Scientist: The target is a bacterial addiction module antitoxin: MPYKIIPTPEFIKNVKNLRKKFKNIKTDIENLSLKLENNPTIGTKLSTNTYKIRLKNSDINKGKSGGYRVITYIVNQQNEIILLTIYAKSNQEIITDSEIEKLIDNTNN

The starting binder, a nanobody numbered sequentially along its chain, is: QLQLVESGGGLVQAGGSMRLSCAASRNTSFSTMGWHRQAPGKQRELVAKIGLIFPDYADSVKGRFTISRDNTKNTVYLQMNSLKVEDTAVYYCAATVLSTGQTYWGQGTQVTVSS

Folding the sequences together gives this model.
Amino acid sequence: MPYKIIPTPEFIKNVKNLRKKFKNIKTDIENLSLKLENNPTIGTKLSTNTYKIRLKNSDINKGKSGGYRVITYIVNQQNEIILLTIYAKSNQEIITDSEIEKLIDNTNN
Amino acid sequence: QLQLVESGGGLVQAGGSMRLSCAASRNTSFSTMGWHRQAPGKQRELVAKIGLIFPDYADSVKGRFTISRDNTKNTVYLQMNSLKVEDTAVYYCAATVLSTGQTYWGQGTQVTVSS
């Protein structure tokens, strides 16, 4: 059964900021959304229902390892995939467990 | 079966504001949701559409209209400000299902802008 893709306000804000430099981010995210709808567990599992996805940045010539990182949270009861945040690897190496927990807490409100 | 239900139309004076809403009857993922309009004697034209994040607007409404969507409610909104007589039309909601690419249409709501 397909999962519904739901970006958080934090995700939307970050995409808009990244688009200032990376003009093709819209297409990159649309491609990811198609994949996620049918396979919610792509990427590296960080914790229960939380994944990190390496997403190719079409505006740079570095492949997936040099592109974006997308953090997802899967709500199996509702068949929903929450897009918690996105960042470019060039701008941020890691995301902390506390940052992820805060983002998840904000979706539960 | 999937239905789109518009609300919010009516009569408004030029310079005024109006908000349209359109809700889908089923919980599904849409690649795009948007609004088209058809004035008497004219072809239906795109007013605004929004993908997962990014809106696109017809030149004639940029700066005056704002589209937004709430994916948790499967609802798209059109905030129309600084309305002009030429905005008078039947406004149709449209949504394209992500998995199939099929586009569904609402029955339309009349917006009438009087001088």
């Amino acid at each position: 059964m397909p999962y519904k893709i739901i970006p958080t306000p934090e995700f939307i804000k970050n995409v808009k900021n990244l688009r200032k430099k990376f003009k093709n981010i819209k297409t990159d995210i649309e491609n990811l959304s198609l994949k996620l709808e049918n396979n919610p567990t792509i990427g590296t599992k960080l914790s229960t229902n939380t994944y990190k996805i390496r997403l190719k940045n079409s505006d740079i010539n570095k492949g997936k390892s040099g592109g974006y990182r997308v953090i997802t949270y899967i709500v199996n009861q509702q068949n929903e995939i929450i897009l918690l945040t996105i960042y470019a690897k060039s701008n941020q190496e890691i995301i902390t467990d506390s940052e992820i927990e805060k983002l998840i807490d904000n979706t539960n409100n | 079966q999937l239905q789109l239900v518009e609300s919010g139309g009516g009569l408004v004076q030029a310079g005024g504001s109006m908000r349209l809403s359109c809700a889908a009857s089923r919980n599904t993922s849409f690649s795009t949701m948007g609004w088209h309009r058809q004035a008497p004697g004219k072809q239906r034209e795109l007013v605004a559409k929004i993908g997962l994040i990014f809106p696109d607007y017809a030149d004639s409404v940029k700066g005056r209209f704002t589209i937004s969507r709430d994916n948790t409610k499967n609802t798209v909104y059109l905030q129309m400000n600084s309305l002009k007589v030429e905005d008078t039309a039947v406004y149709y909601c449209a949504a394209t299902v992500l998995s199939t690419g099929q586009t569904y249409w609402g029955q339309g709501t009349q917006v009438t802008v009087s001088s």

Colleague: All structures and binding outcomes here are computed predictions, with no affinity measurements behind them.

Scientist: The first step is Ser29→Ala in the binder's CDR1 loop. The serine only grazes target Tyr3, Lys4, Ile5 and Glu37. What happens?

Colleague: The replacement is predicted to be tolerated, and the starting design remains the running best. Alanine meets target Pro2, and small contacts appear elsewhere. The hydroxyl seems dispensable in this pose.

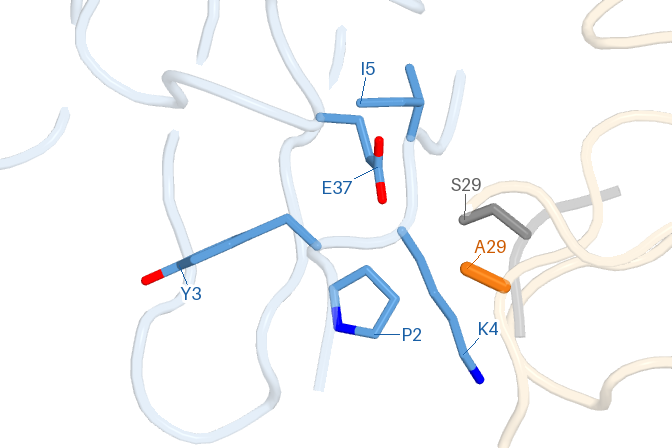
Ser29→Ala near target Pro2, Lys4 and Ile5, with the old side chain gray, the new one orange and target residues blue. Here and below, any dashes link polar atoms that lie close in one sampled model; the text counts only contacts that most of the models share.

Scientist: Nearby, binder Asn27 hydrogen-bonds to target Lys4. What about Asn27→Val?

Colleague: It scores about level with the running best and is not kept. Valine rests against target Met1 and Lys4, so nonpolar contact may offset the lost bond.

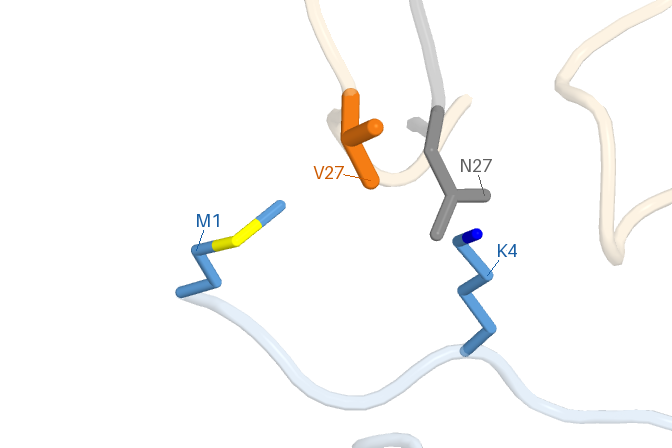
Asn27→Val beside target Met1 and Lys4.

Scientist: In CDR2, Leu52 lies against target Pro7. How does Leu52→Ile fare?

Colleague: It is predicted to bind worse, and its placement is uncertain. Isoleucine branches closer to the backbone, which may suit this spot less well.

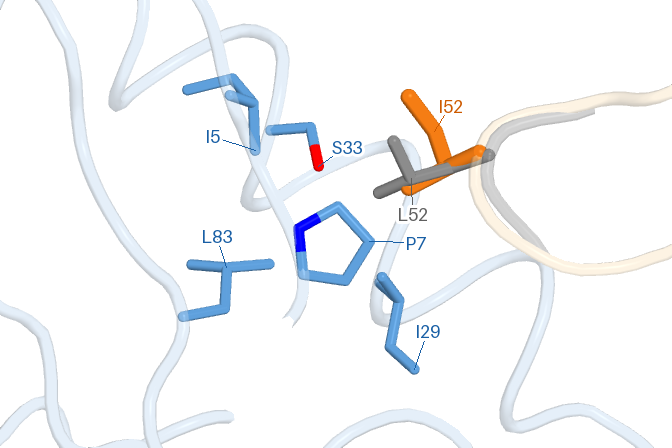
Leu52→Ile with target Ile5, Pro7 and Ile29.

Scientist: And Phe54→Leu, in the same loop? The ring touches target Val15, Arg19 and Lys26.

Colleague: That is a poorer predicted binder, with no reliable pose. Leucine probably covers less of the valine and the long hydrocarbon stems of arginine and lysine.

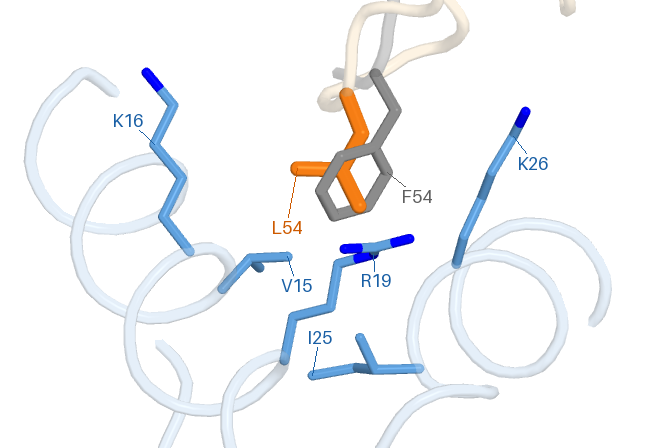
Phe54→Leu among target Val15, Arg19 and Lys26.

Scientist: Back at binder Ser29, with its faint contacts around target Lys4, what does Ser29→Asp do?

Colleague: Predicted binding is about unchanged, so the starting design stays. Aspartate leans on Lys4, but the opposite charges apparently bring no net benefit.

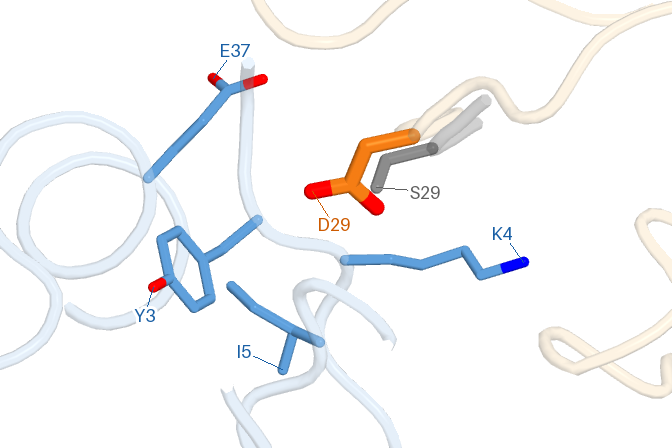
Ser29→Asp near target Tyr3, Lys4, Ile5 and Glu37.

Scientist: Next come Thr28→Pro in CDR1 and Val97→Pro in CDR3. Thr28 brushes target Lys4, while Val97 has no lasting contact.

Colleague: The pair scores far above the running best and takes its place. Neither proline keeps contact with the target. Binder Asn27 now hydrogen-bonds to the backbone of target Tyr3 and just rests against Lys4, binder Ser29 bonds to the backbone of target Ile5, and binder Leu98 leaves target Glu37. A change in loop shape may seat CDR1 better along the target's strand, though neither replacement can be credited alone.

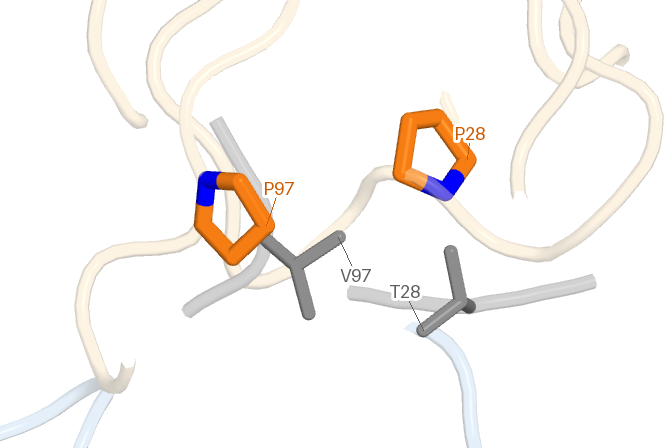
Thr28→Pro and Val97→Pro, with the old binder laid onto the new pose and no target residue close enough to draw.

Scientist: With both prolines in place, binder Leu52 touches target Ile5, Pro7 and Ile29. What about Leu52→Trp?

Colleague: It is predicted to be very damaging, and no dependable pose emerges. The double ring is probably too bulky for the space leucine fills.

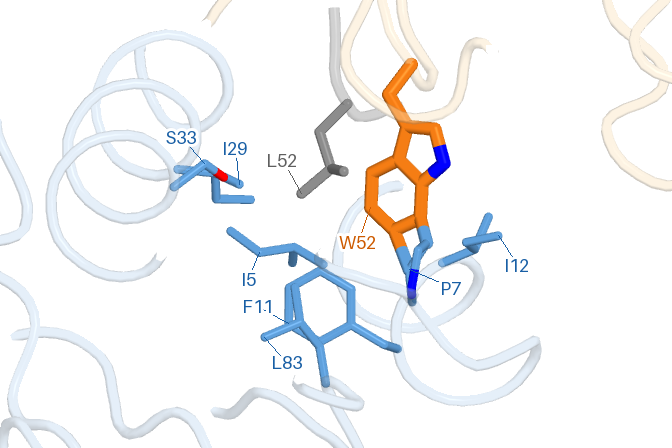
Leu52→Trp amid target Ile5, Pro7, Phe11 and Ile29.

Scientist: Its neighbor Ile53 sits against Phe11, Ile12 and Val15 on a target helix. How does Ile53→Val compare?

Colleague: It is predicted to bind better and becomes the running best. Valine keeps target Phe11 and Val15 and trades Ile12 for Lys16. Being shorter but still hydrophobic, it may settle more easily against the helix.

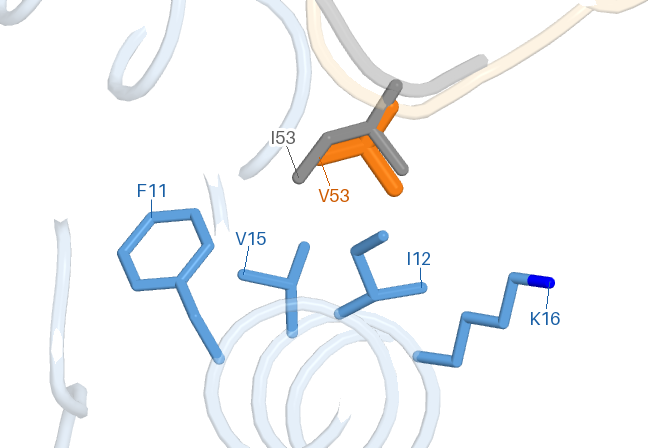
Ile53→Val against target Phe11, Ile12, Val15 and Lys16.

Scientist: Binder Pro28 has no persistent contact with the target. What follows from Pro28→Val?

Colleague: A far better predicted binder, which is carried forward. Valine makes no steady contact either. Binder Val53 gains target Ile12, and framework Asn74 loses its hydrogen bond to target Lys4, but these changes don't explain so large a gain. Loop shape may matter, and proline is evidently not required at 28.

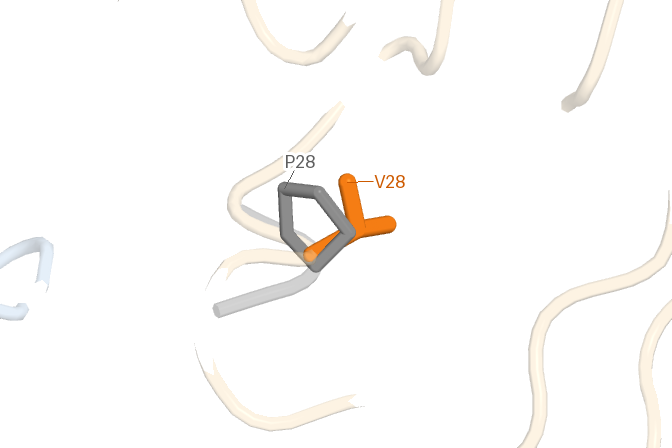
Pro28→Val, with no target residue near enough to draw.

Scientist: In CDR1, Phe30 nestles among target Ile5, Ser33, Leu36 and Glu37. What does Phe30→Tyr do?

Colleague: It scores far below the running best and cannot be placed with confidence. The added hydroxyl may crowd a largely nonpolar site, or be buried without a partner.

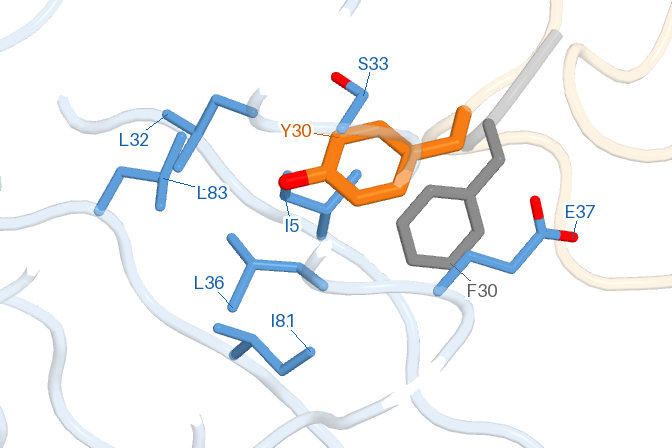
Phe30→Tyr laid onto the earlier pose, with target Ile5, Ser33, Leu36 and Glu37.

Scientist: Suppose Phe30→His, at that same site, comes with Ser29→Lys. The serine touches target Lys4 and Ile5 and bonds to the Ile5 backbone.

Colleague: The variant is predicted to bind much more weakly, and its pose is unresolved. Histidine may be too polar and lysine may be repelled by target Lys4, but their effects can't be separated.

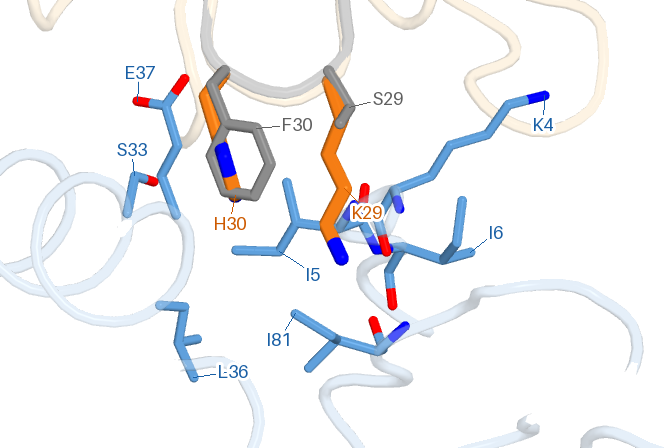
Ser29→Lys and Phe30→His laid onto the earlier pose, near target Lys4, Ile5, Ser33 and Leu36.

Scientist: What about Leu52→Val, where the leucine meets target Ile5, Pro7 and Ile29?

Colleague: That is a far poorer predicted binder. Valine only skims target Ile5 and Ser33. With isoleucine and tryptophan also losing, the site seems to need leucine's particular reach and shape.

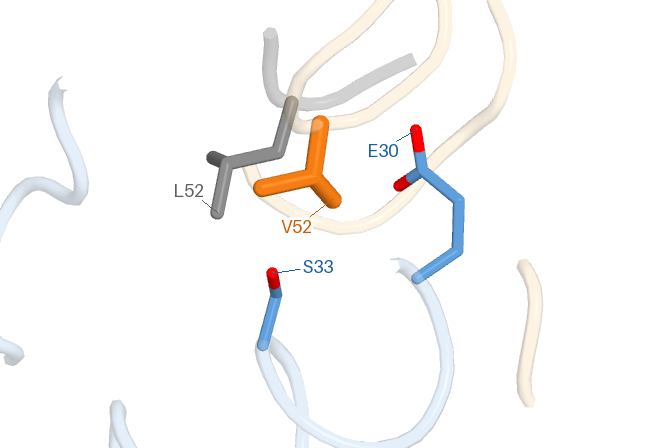
Leu52→Val near target Glu30 and Ser33, with the old binder laid onto the new pose.

Scientist: Binder Asn27 bonds to the backbone of target Tyr3 and lies along Lys4. How does Asn27→Trp fare?

Colleague: It is predicted to bind far worse. Tryptophan keeps the Lys4 contact but loses the hydrogen bond. That loss or its bulk may be responsible, since valine's neutral result here comes from a design without the Tyr3 bond.

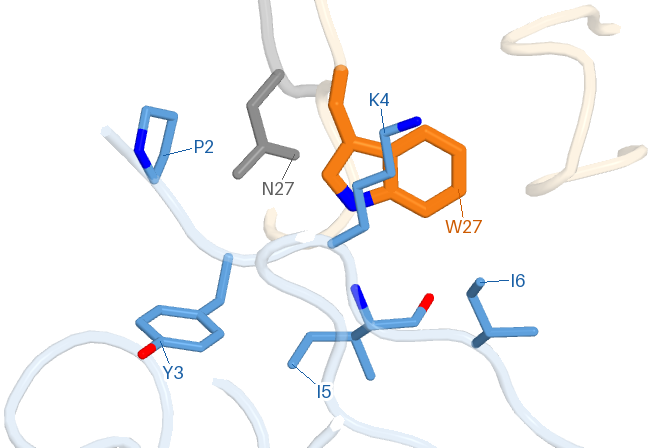
Asn27→Trp beside target Tyr3, Lys4 and Ile5.

Scientist: Now take Ser29→Ile with Asp56→Glu. The serine bonds to the backbone of target Ile5, and Asp56 in CDR2 forms a salt bridge with target Lys26.

Colleague: Together they are predicted to be highly damaging, leaving no trustworthy pose. Isoleucine has no hydroxyl to offer, and the longer glutamate may misplace its charge. Either could account for the drop.

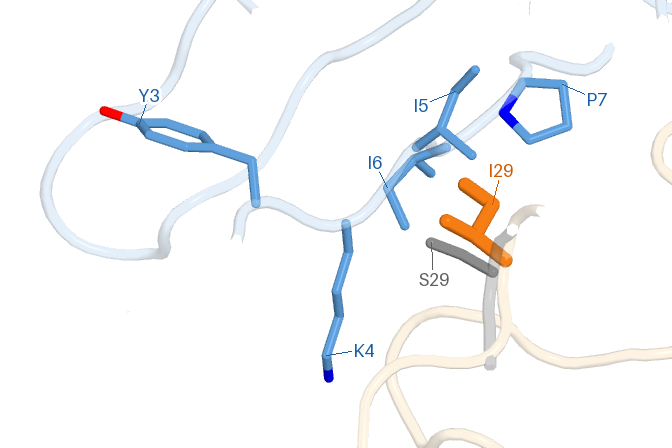
Ser29→Ile laid onto the earlier pose, along target Lys4, Ile5 and Ile6.

Scientist: And Asn27→Asp with Ser29→Thr? These are the residues that bond to the target backbone at Tyr3 and Ile5.

Colleague: This step scores far below the running best. Aspartate makes only glancing contact, threonine still touches target Lys4 and Ile5, and both hydrogen bonds vanish. Binder Val53 and Phe54 also lose some helix contacts, although framework Asn71 gains a bond to target Lys4. Aspartate lacks asparagine's hydrogen-bond donor and threonine adds a methyl, so either may upset a precise fit.

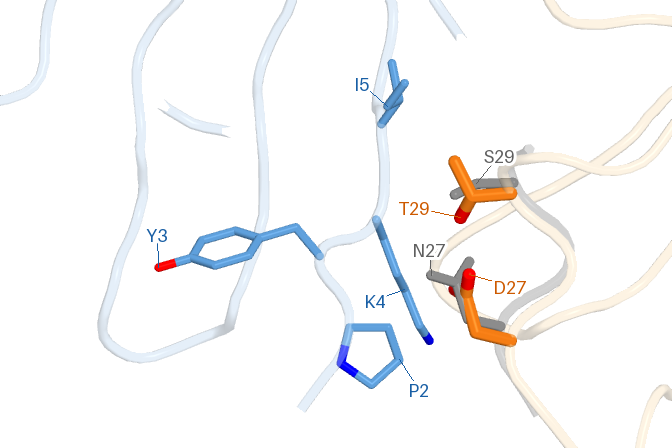
Asn27→Asp and Ser29→Thr with target Pro2, Tyr3, Lys4 and Ile5.

Scientist: What about Val53→Phe with Phe54→Glu? Val53 touches target Phe11, Ile12, Val15 and Lys16, while Phe54 spans target Val15, Lys16, Arg19, Ile25 and Lys26.

Colleague: The pair is predicted to bind much more weakly. The pose shifts, with Phe53 taking over much of the old ring's site and Glu54 finding no stable partner despite the positive charges there. Binder Arg26 gains a salt bridge to target Glu37, but binder Asn27 loses its Tyr3 bond. The patch seems to value nonpolar cover over an opposite charge at 54.

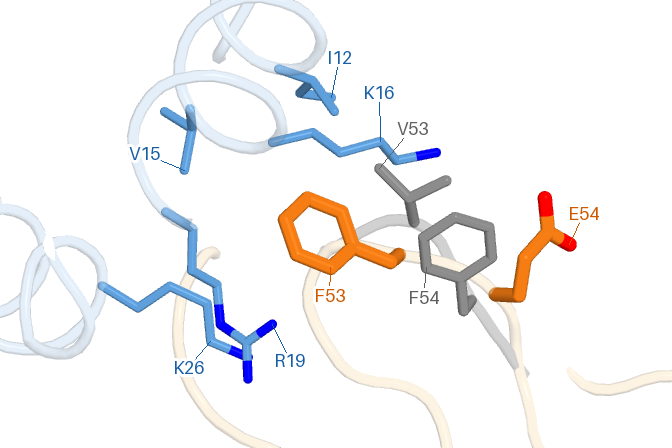
Val53→Phe and Phe54→Glu near target Val15, Lys16, Arg19 and Lys26, with the old binder laid onto the new pose.

Scientist: How does Leu52→Trp do alongside Leu98→Ser? Leu52 contacts target Ile5, Pro7 and Ile29, and Leu98 in CDR3 rests on target Glu30 and Leu34.

Colleague: It makes a far poorer predicted binder. The pose moves, with tryptophan reaching target Val15, Lys26 and Ile29, and serine touching target Thr27 and making a backbone hydrogen bond to Glu30. Binder Ser29 and Phe30 lose contacts. Tryptophan's bulk is a plausible cause, given its earlier result alone, so the serine's share is unknown.

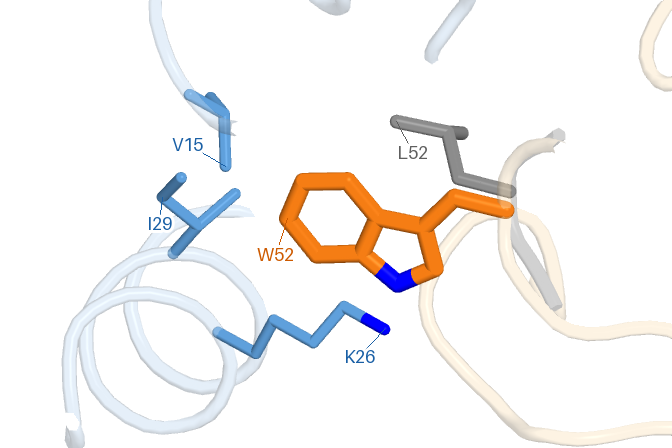
Leu52→Trp with target Val15, Lys26 and Ile29, the old binder laid onto the new pose.

Scientist: Which design is best overall?

Colleague: The one carrying Thr28→Val, Ile53→Val and Val97→Pro. It is predicted to bind far better than the start, with a confidently modelled interface. Its sequence is: QLQLVESGGGLVQAGGSMRLSCAASRNVSFSTMGWHRQAPGKQRELVAKIGLVFPDYADSVKGRFTISRDNTKNTVYLQMNSLKVEDTAVYYCAATPLSTGQTYWGQGTQVTVSS

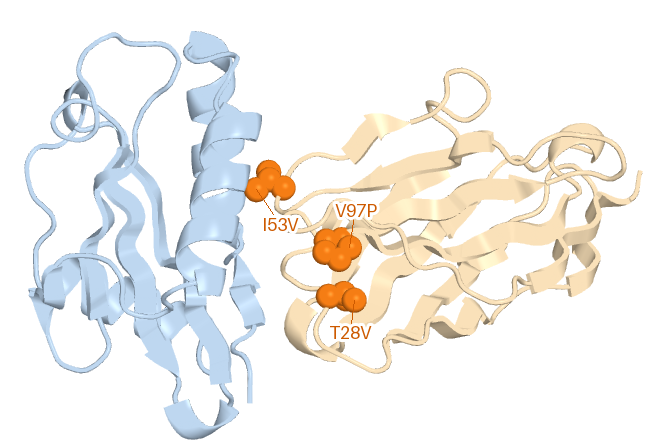
The whole final complex, with the target pale blue, the binder pale orange and side chains that differ from the start as orange spheres.

Scientist: So what does this target want from a binder?

Colleague: The predictions favor closely fitted hydrophobic side chains: Phe30 against target Ile5 and Leu36, Leu52 against target Pro7 and Ile29, a compact Val53 on the helix bearing target Phe11, and an aromatic Phe54 across target Val15, Arg19 and Lys26. They also favor small, neutral polar residues, Asn27 and Ser29, bonding to the target backbone at Tyr3 and Ile5. Val28 is favored with Pro97 present, though neither holds the target directly.

Binder Asp56 pairs with target Lys26, Leu98 covers target Leu34, and framework Asn71 and Thr72 add hydrogen bonds along the target's strand, but no step isolates their worth.

The predictions argue against changing size or branching at 52, adding polarity at 30, removing the ring at 54, or giving up the backbone hydrogen bonds made by 27 and 29.